The target is a DUF4258 domain-containing protein from Bacteroidales.

Target sequence: MLDSMKFIFSKHAEEQMLRRGLDKDQVLTVIQNPDEIIADDSEEVVIFQSVIKENEQLFLLRVFINRSKQPKRIVTLYKTTKIKKYYEGKI

Starting nanobody, numbered sequentially along the chain: QVKLEESGGGSVQTGGSLRLTCAASGRTPLNYNMGWFRQAPGKEREFVSGIQRVLGLTGYADSVKGRFTISRDNAKNTVDLQMNSLKPEDTAIYYCAAYRVTPGGKYDSDYAYWGQGTQVTVSS

This is the structural model for those sequences.
């Protein structure tokens, strides 16, 4: 339902994607349709996160976005099996 | 709970413009989008346009791209739909919605909030 927007991927974010086997489509899907958003009105960095399933295992993909400038910048990201540490939704 | 109220509907000739406004009261989770759906007589309700709360990402149905523009005013808690180059096919009841999207790319009807709708009529 949401169309794509241009994002700048930081060099660090691109390196993390390569190391963790993540592609841009997975990241953009989380941004377009997040399960949860963690945002404070005063903070320029916000977190978009979703539970994803890979090879029968669940991960939480967490995407950190600096929204203070345009184009918005994906600063870092990671996937983790420690879902309950960060995720408030039902698994 | 959230309440949604639409305004700005009416009648206009082909090629005309209208601006719809949706005022929201109450709060939804940050991952809810706000947007517009429409239902023409004898048809199912269809997505028109949506806007994401935190980043302002926008989306449009193919039938309205380039003609309609969605915008958001967070201070007023309103969402507007500017409708240009209107066609008779745009005639419908327009509903404001607060909604989220399923993994399949469709809205989750079990968790959507709806306004009462406003009529838009485009004559030839």
């Amino acid at each position: 339902m949401l169309d794509s927007m241009k994002f700048i991927f930081s060099k660090h974010a691109e390196e993390q994607m390569l190391r963790r086997g993540l592609d841009k489509d997975q990241v953009l899907t989380v941004i377009q349709n997040p399960d949860e958003i963690i945002a404070d009105d005063s903070e320029e960095v916000v977190i978009f996160q979703s539970v994803i399933k890979e090879n029968e295992q669940l991960f939480l993909l967490r995407v950190f976005i600096n929204r203070s400038k345009q184009p918005k910048r994906i600063v870092t990201l990671y996937k983790t099996t420690k879902i309950k540490k960060y995720y408030e939704g039902k698994i | 709970q959230v309440k949604l109220e639409e305004s700005g509907g009416g009648s206009v000739q082909t090629g005309g413009s209208l601006r719809l406004t949706c005022a929201a009261s109450g709060r939804t989770p940050l991952n809810y989008n706000m947007g517009w759906f429409r239902q023409a007589p004898g048809k199912e309700r269809e997505f028109v346009s949506g806007i994401q709360r935190v980043l302002g990402l926008t989306g449009y149905a193919d039938s309205v791209k380039g003609r309609f523009t969605i915008s958001r005013d967070n201070a007023k808690n309103t969402v507007d739909l500017q409708m240009n180059s209107l066609k008779p096919e745009d005639t419908a009841i327009y509903y404001c919605a607060a909604y989220r999207v399923t993994p399949g790319g469709k809205y989750d009807s079990d968790y959507a909030y709806w306004g009462q709708g406003t009529q838009v009529t485009v004559s030839s």

All structures and binding effects here come from computation, not from measurement.

What happens in round 1, with L55G/Y99L/G105A?

Result: The nanobody is predicted to bind much more weakly. In the starting design, our first baseline, L55 in CDR2 nestles against target F7, F48, I65 and K72, while Y99 and G105 in CDR3 only graze target M1. The variant has no reliable pose. Glycine probably leaves that largely hydrophobic patch unfilled, though the three swaps cannot be separated.

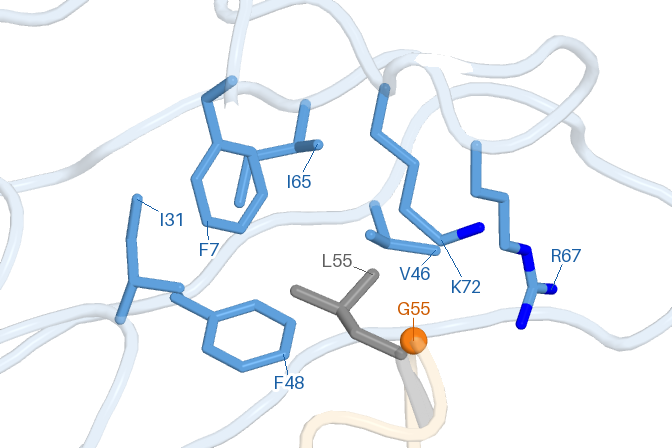
L55G on the baseline pose near target F7, F48 and I65, with the old side chain gray, the new one orange and target residues blue. In every panel, a dashed line is a polar contact in that particular model; a bond that most other predictions lack is treated as absent in the text.

How does Q52R/L57V/G105N fare in round 2?

Result: The predicted effect is strongly negative. In the baseline's CDR2, Q52 touches target L2 and F48 and hydrogen-bonds to the backbone of target I31, while L57 lies against target L2, M5, F7 and Q32. The variant cannot be placed with confidence. Arginine may be too long and charged for these nonpolar neighbors.

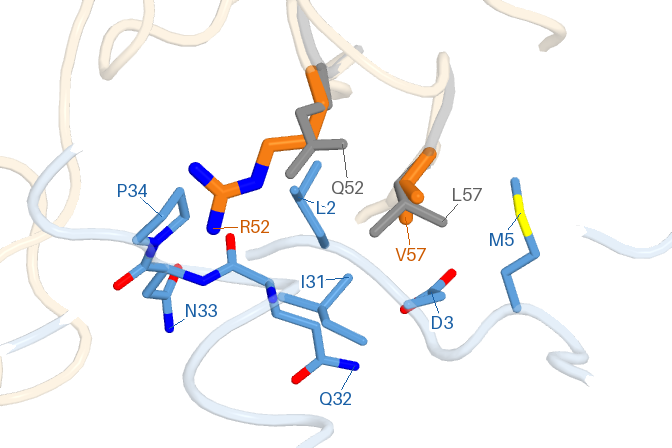
Q52R/L57V on the baseline pose, near target L2, M5 and I31.

What does round 3 show for L30F/N31L/G59D?

Result: Predicted binding is far weaker. In CDR1, L30 and N31 originally rest on target I37, and N31 hydrogen-bonds to the target backbone at P34 and D35. A leucine side chain cannot make those bonds. That is one plausible cost, but there is no dependable pose to check.

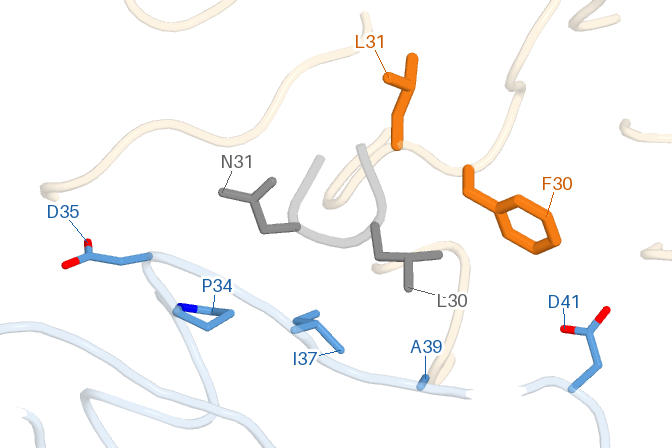
L30F/N31L on the baseline pose, near target P34, D35 and I37.

What does V101P do alone in round 4?

Result: The design is predicted to bind more tightly and becomes the baseline. This CDR3 valine sits against target M1 and N33, whereas proline only brushes target Q32 and N33. Nearby, nanobody P103 gains a contact with target N33. Proline restricts the backbone, so the benefit may come from loop shape.

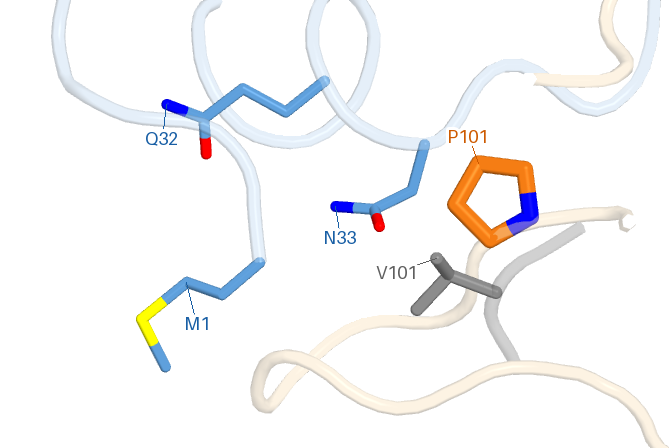
V101P beside target M1, Q32 and N33.

Where does L55F/G56I/P101L lead in round 5?

Result: The predicted effect is large and negative, and no trustworthy pose emerges. Phenylalanine may fit less well than L55 among target F7, F48 and I65. Nanobody G56 has no steady target contact, but replacing it and P101 could reshape both CDR2 and CDR3.

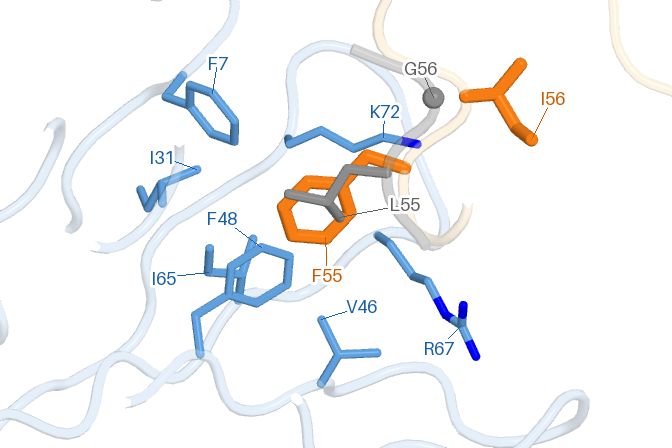
L55F/G56I near target F7, F48, I65 and K72.

What about T58K/G59M/P101S in round 6?

Result: This variant is predicted to bind more weakly. T58 in CDR2 shares a backbone-to-backbone hydrogen bond with target D3, while K58 merely skims target M1. S101 touches target N33, but P103 loses that contact and Q52 leaves target L2. Lysine has the same backbone groups as threonine, so the missing bond suggests a local displacement.

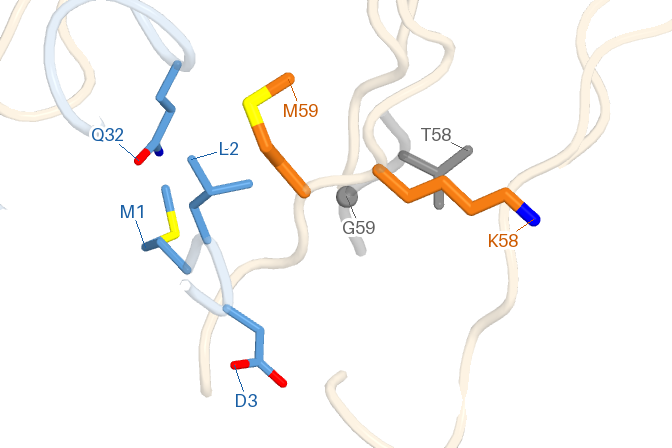
T58K/G59M beside target M1, L2 and D3.

How does round 7 turn out, with N31D/N33R/L55D?

Result: Binding is predicted to be much weaker, with no reliable placement. Aspartate at 55 would bring a charge to target F7, F48 and I65, where shedding water is costly. At nanobody position 31, aspartate lacks the amide that can donate hydrogen bonds to the target backbone. Either could contribute.

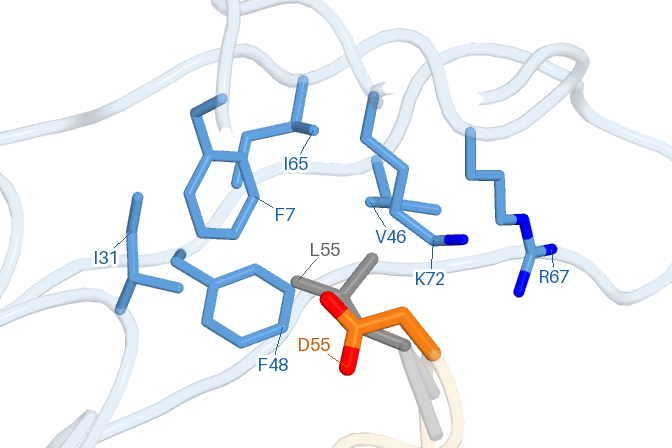
L55D on the baseline pose, near target F7, F48 and I65.

What follows from N31H/L57V/T102D in round 8?

Result: The design is predicted to bind far more weakly. H31 still meets target I37 but lacks asparagine's bonds to the backbone of target P34 and D35. V57 touches target L2 and M5, D102 has no steady partner, and L55 loses target K72. The missing hydrogen bonds are a likely cause, though not an isolated one.

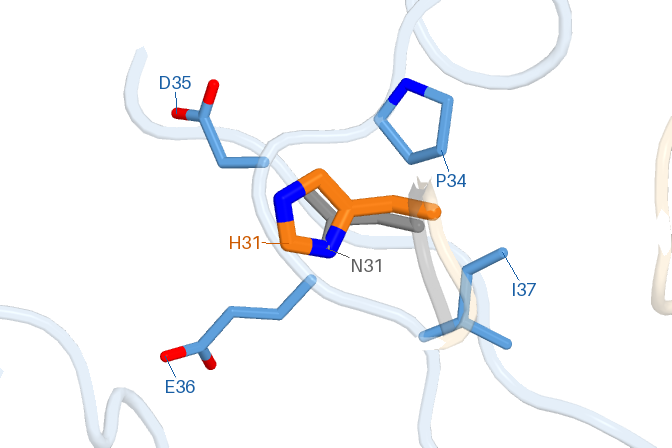
N31H beside target P34, D35 and I37.

What is the effect of N33L/Y99F/K106G in round 9?

Result: The predicted effect is positive, and all three swaps join the baseline. In CDR1, L33 settles against target L2, which the asparagine hardly reached. F99 gains a contact with target M1, as do nanobody F37 and Y107, while G106 just grazes it. More hydrophobic surroundings plausibly suit the target's first two side chains, both nonpolar.

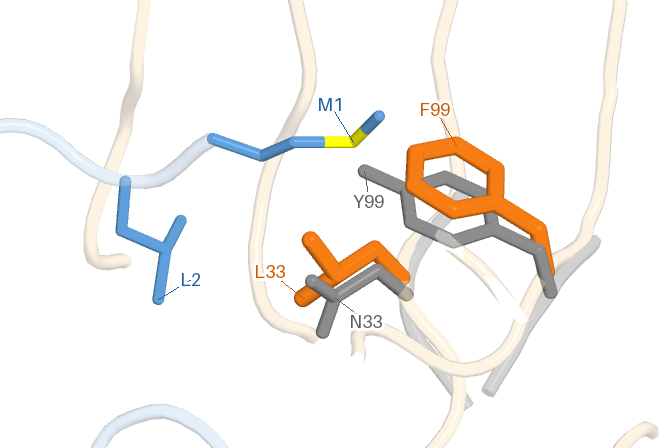
N33L/Y99F beside target M1 and L2.

How does L55S/L57W/P103T compare in round 10?

Result: It is predicted to bind much more weakly, and its pose is uncertain. Small, polar serine would cover little of the target patch that L55 occupies. Tryptophan may crowd the space where L57 meets target L2 and M5. The third swap replaces a proline that touches target N33.

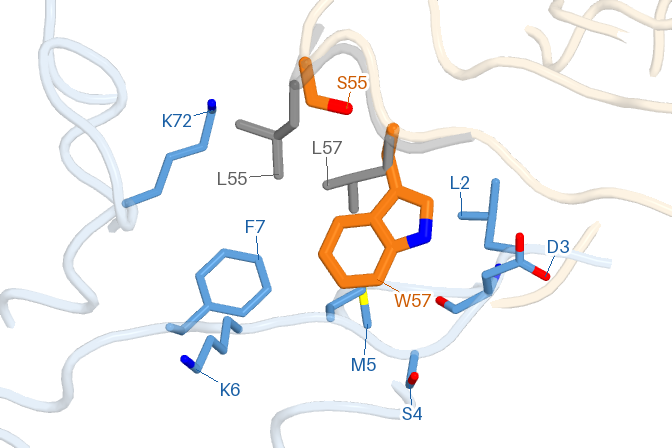
L55S/L57W on the baseline pose, near target L2, M5, F7 and K72.

What does L30P/L57I/P103R bring in round 11?

Result: The predicted effect is negative. P30 and I57 keep their predecessors' contacts. R103 forms a salt bridge with target D35 and a hydrogen bond to the backbone of target V51. However, nanobody R100 loses its own bridge to D35, and N31 loses its bond and packing with target P34. The new interactions may simply displace more useful ones.

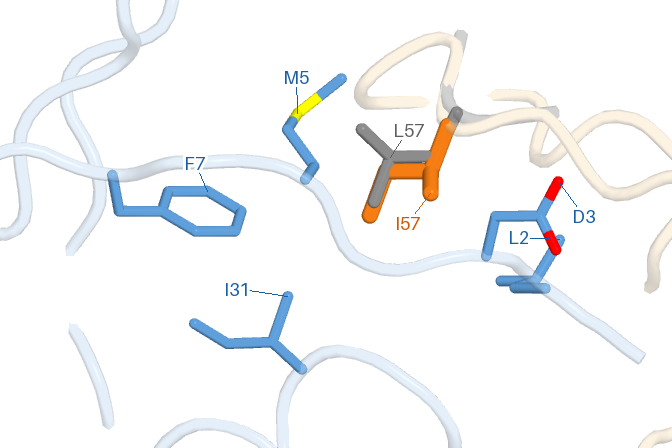
L57I beside target L2, M5 and F7.

And N31Y/V54L/P101H in round 12?

Result: The nanobody is predicted to bind more weakly, and its pose shifts. Y31 keeps target I37 but forfeits the backbone hydrogen bonds. In CDR2, L54 stays on target V46 and F48, yet loses target I37 and A39 and its backbone bond to target R67. H101 reaches target P34, E36 and I37, apparently without making up the difference.

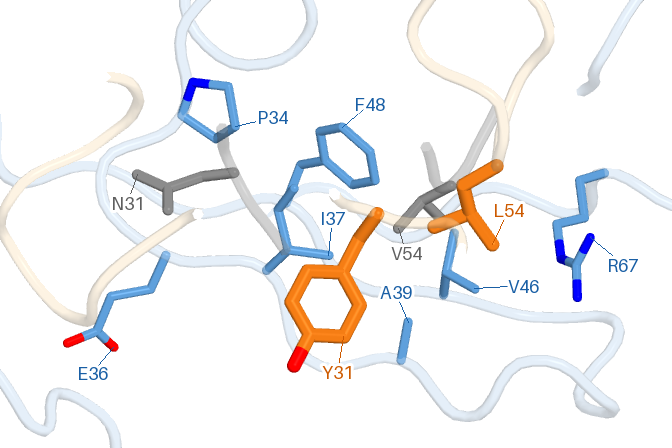
N31Y/V54L near target P34, I37, V46 and F48.

What comes of T28I/Y107V/Y111L in round 13?

Result: Tighter binding is predicted, so these swaps carry forward. V107 touches target M1 just as tyrosine did, and positions 28 and 111 have no steady target contact before or after. The swapped residues' contacts therefore don't explain the gain. It may be indirect: R100 adds hydrogen bonds to target N33 and the P34 backbone, and N31 adds packing against target D35, although P103 leaves target N33.

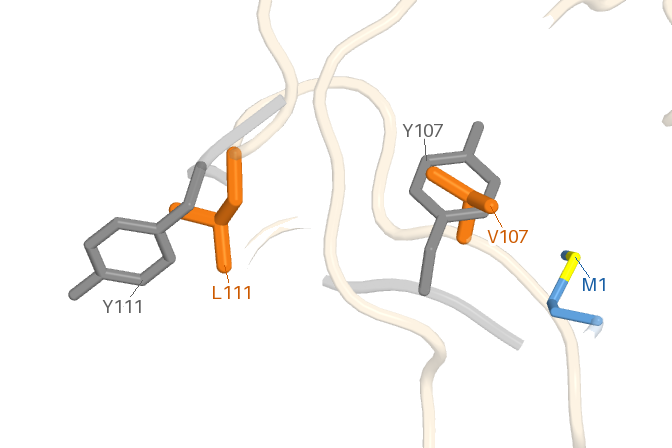
Y107V/Y111L with target M1.

What happens with N31V/V54L/P101Y in round 14?

Result: The predicted effect is strongly negative. V31 lies against target P34, E36 and I37 without asparagine's hydrogen bonds. L54 again gives up target I37 and the bond to target R67. Y101 gains a bond to the backbone of target L2, but Q52 loses its contact there and R100 loses its salt bridge to target D35. Extra packing seems a poor substitute for the lost polar contacts.

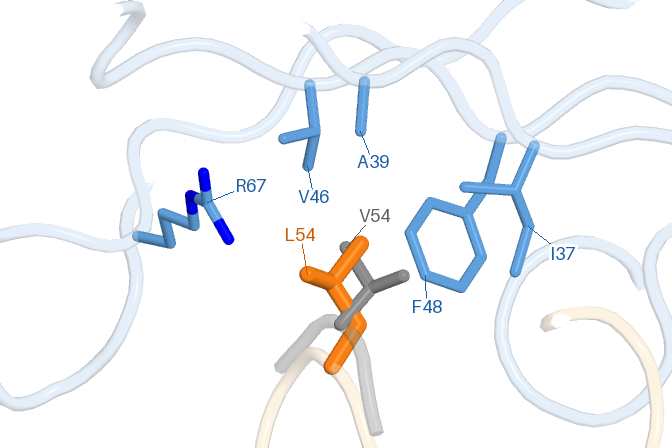
V54L near target I37, V46, F48 and R67.

How does L33F/Q52L/V54L do in round 15?

Result: Predicted binding is far weaker, and no convincing pose is found. In the baseline, L33 and Q52 share target L2, while Q52 and V54 share target F48. All three replacements are hydrophobic, which suggests that shape matters here as well as greasiness.

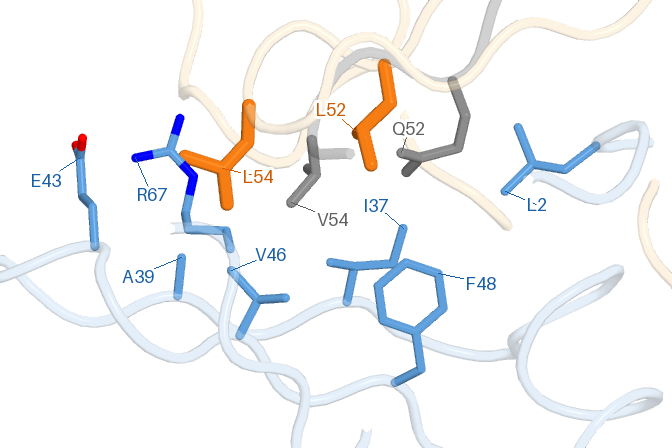
Q52L/V54L near target L2, I37, V46 and F48.

What does round 16 show for L33N/L55Y/F99I?

Result: The variant is predicted to bind much more weakly and cannot be placed reliably. The swaps alter the side chains that meet target L2 (L33) and M1 (F99), and put a bulky, polar-tipped ring in place of L55. A poorer fit at any of these sites could be responsible.

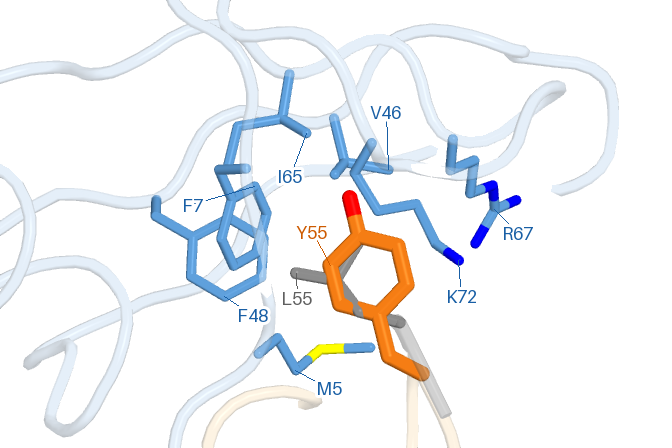
L55Y near target F7, F48, I65 and K72.

The best design is the round 13 baseline, carrying T28I/N33L/Y99F/V101P/K106G/Y107V/Y111L. It is predicted to bind much more tightly than the start, with a confidently modelled interface.

Final sequence: QVKLEESGGGSVQTGGSLRLTCAASGRIPLNYLMGWFRQAPGKEREFVSGIQRVLGLTGYADSVKGRFTISRDNAKNTVDLQMNSLKPEDTAIYYCAAFRPTPGGGVDSDLAYWGQGTQVTVSS

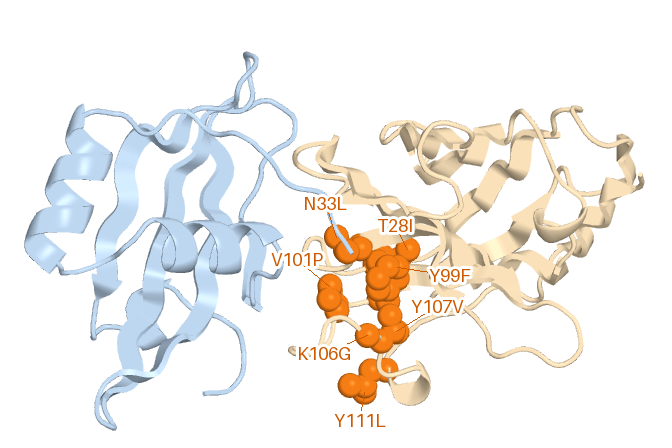
The final complex, with the target pale blue, the nanobody pale orange and side chains that differ from the start as orange spheres.

So what does this target want? The predictions favor aliphatic side chains in CDR2: V54 against target I37, V46 and F48, L55 against target F7, F48 and I65, and L57 against target L2, M5 and F7. Q52 sits alongside, on target L2 and F48.

They also favor a nonpolar cradle for the target's N-terminus, with L33 on target L2 and F37, F47, F99 and V107 around target M1. Next door, target D3 pairs with the nanobody's T58 backbone and positively charged K65.

Along target N33 to D35, the preference is for polar partners: the amide of nanobody N31 for the backbone, and R100 for hydrogen bonds and a salt bridge. Proline at nanobody position 101 is the only swap with a predicted benefit shown in isolation.

The predictions argue against replacing N31 or L55, lengthening V54, or adding contacts at the expense of existing hydrogen bonds. Those swaps always came with others, so the warnings rest on recurring patterns, not on single-residue tests.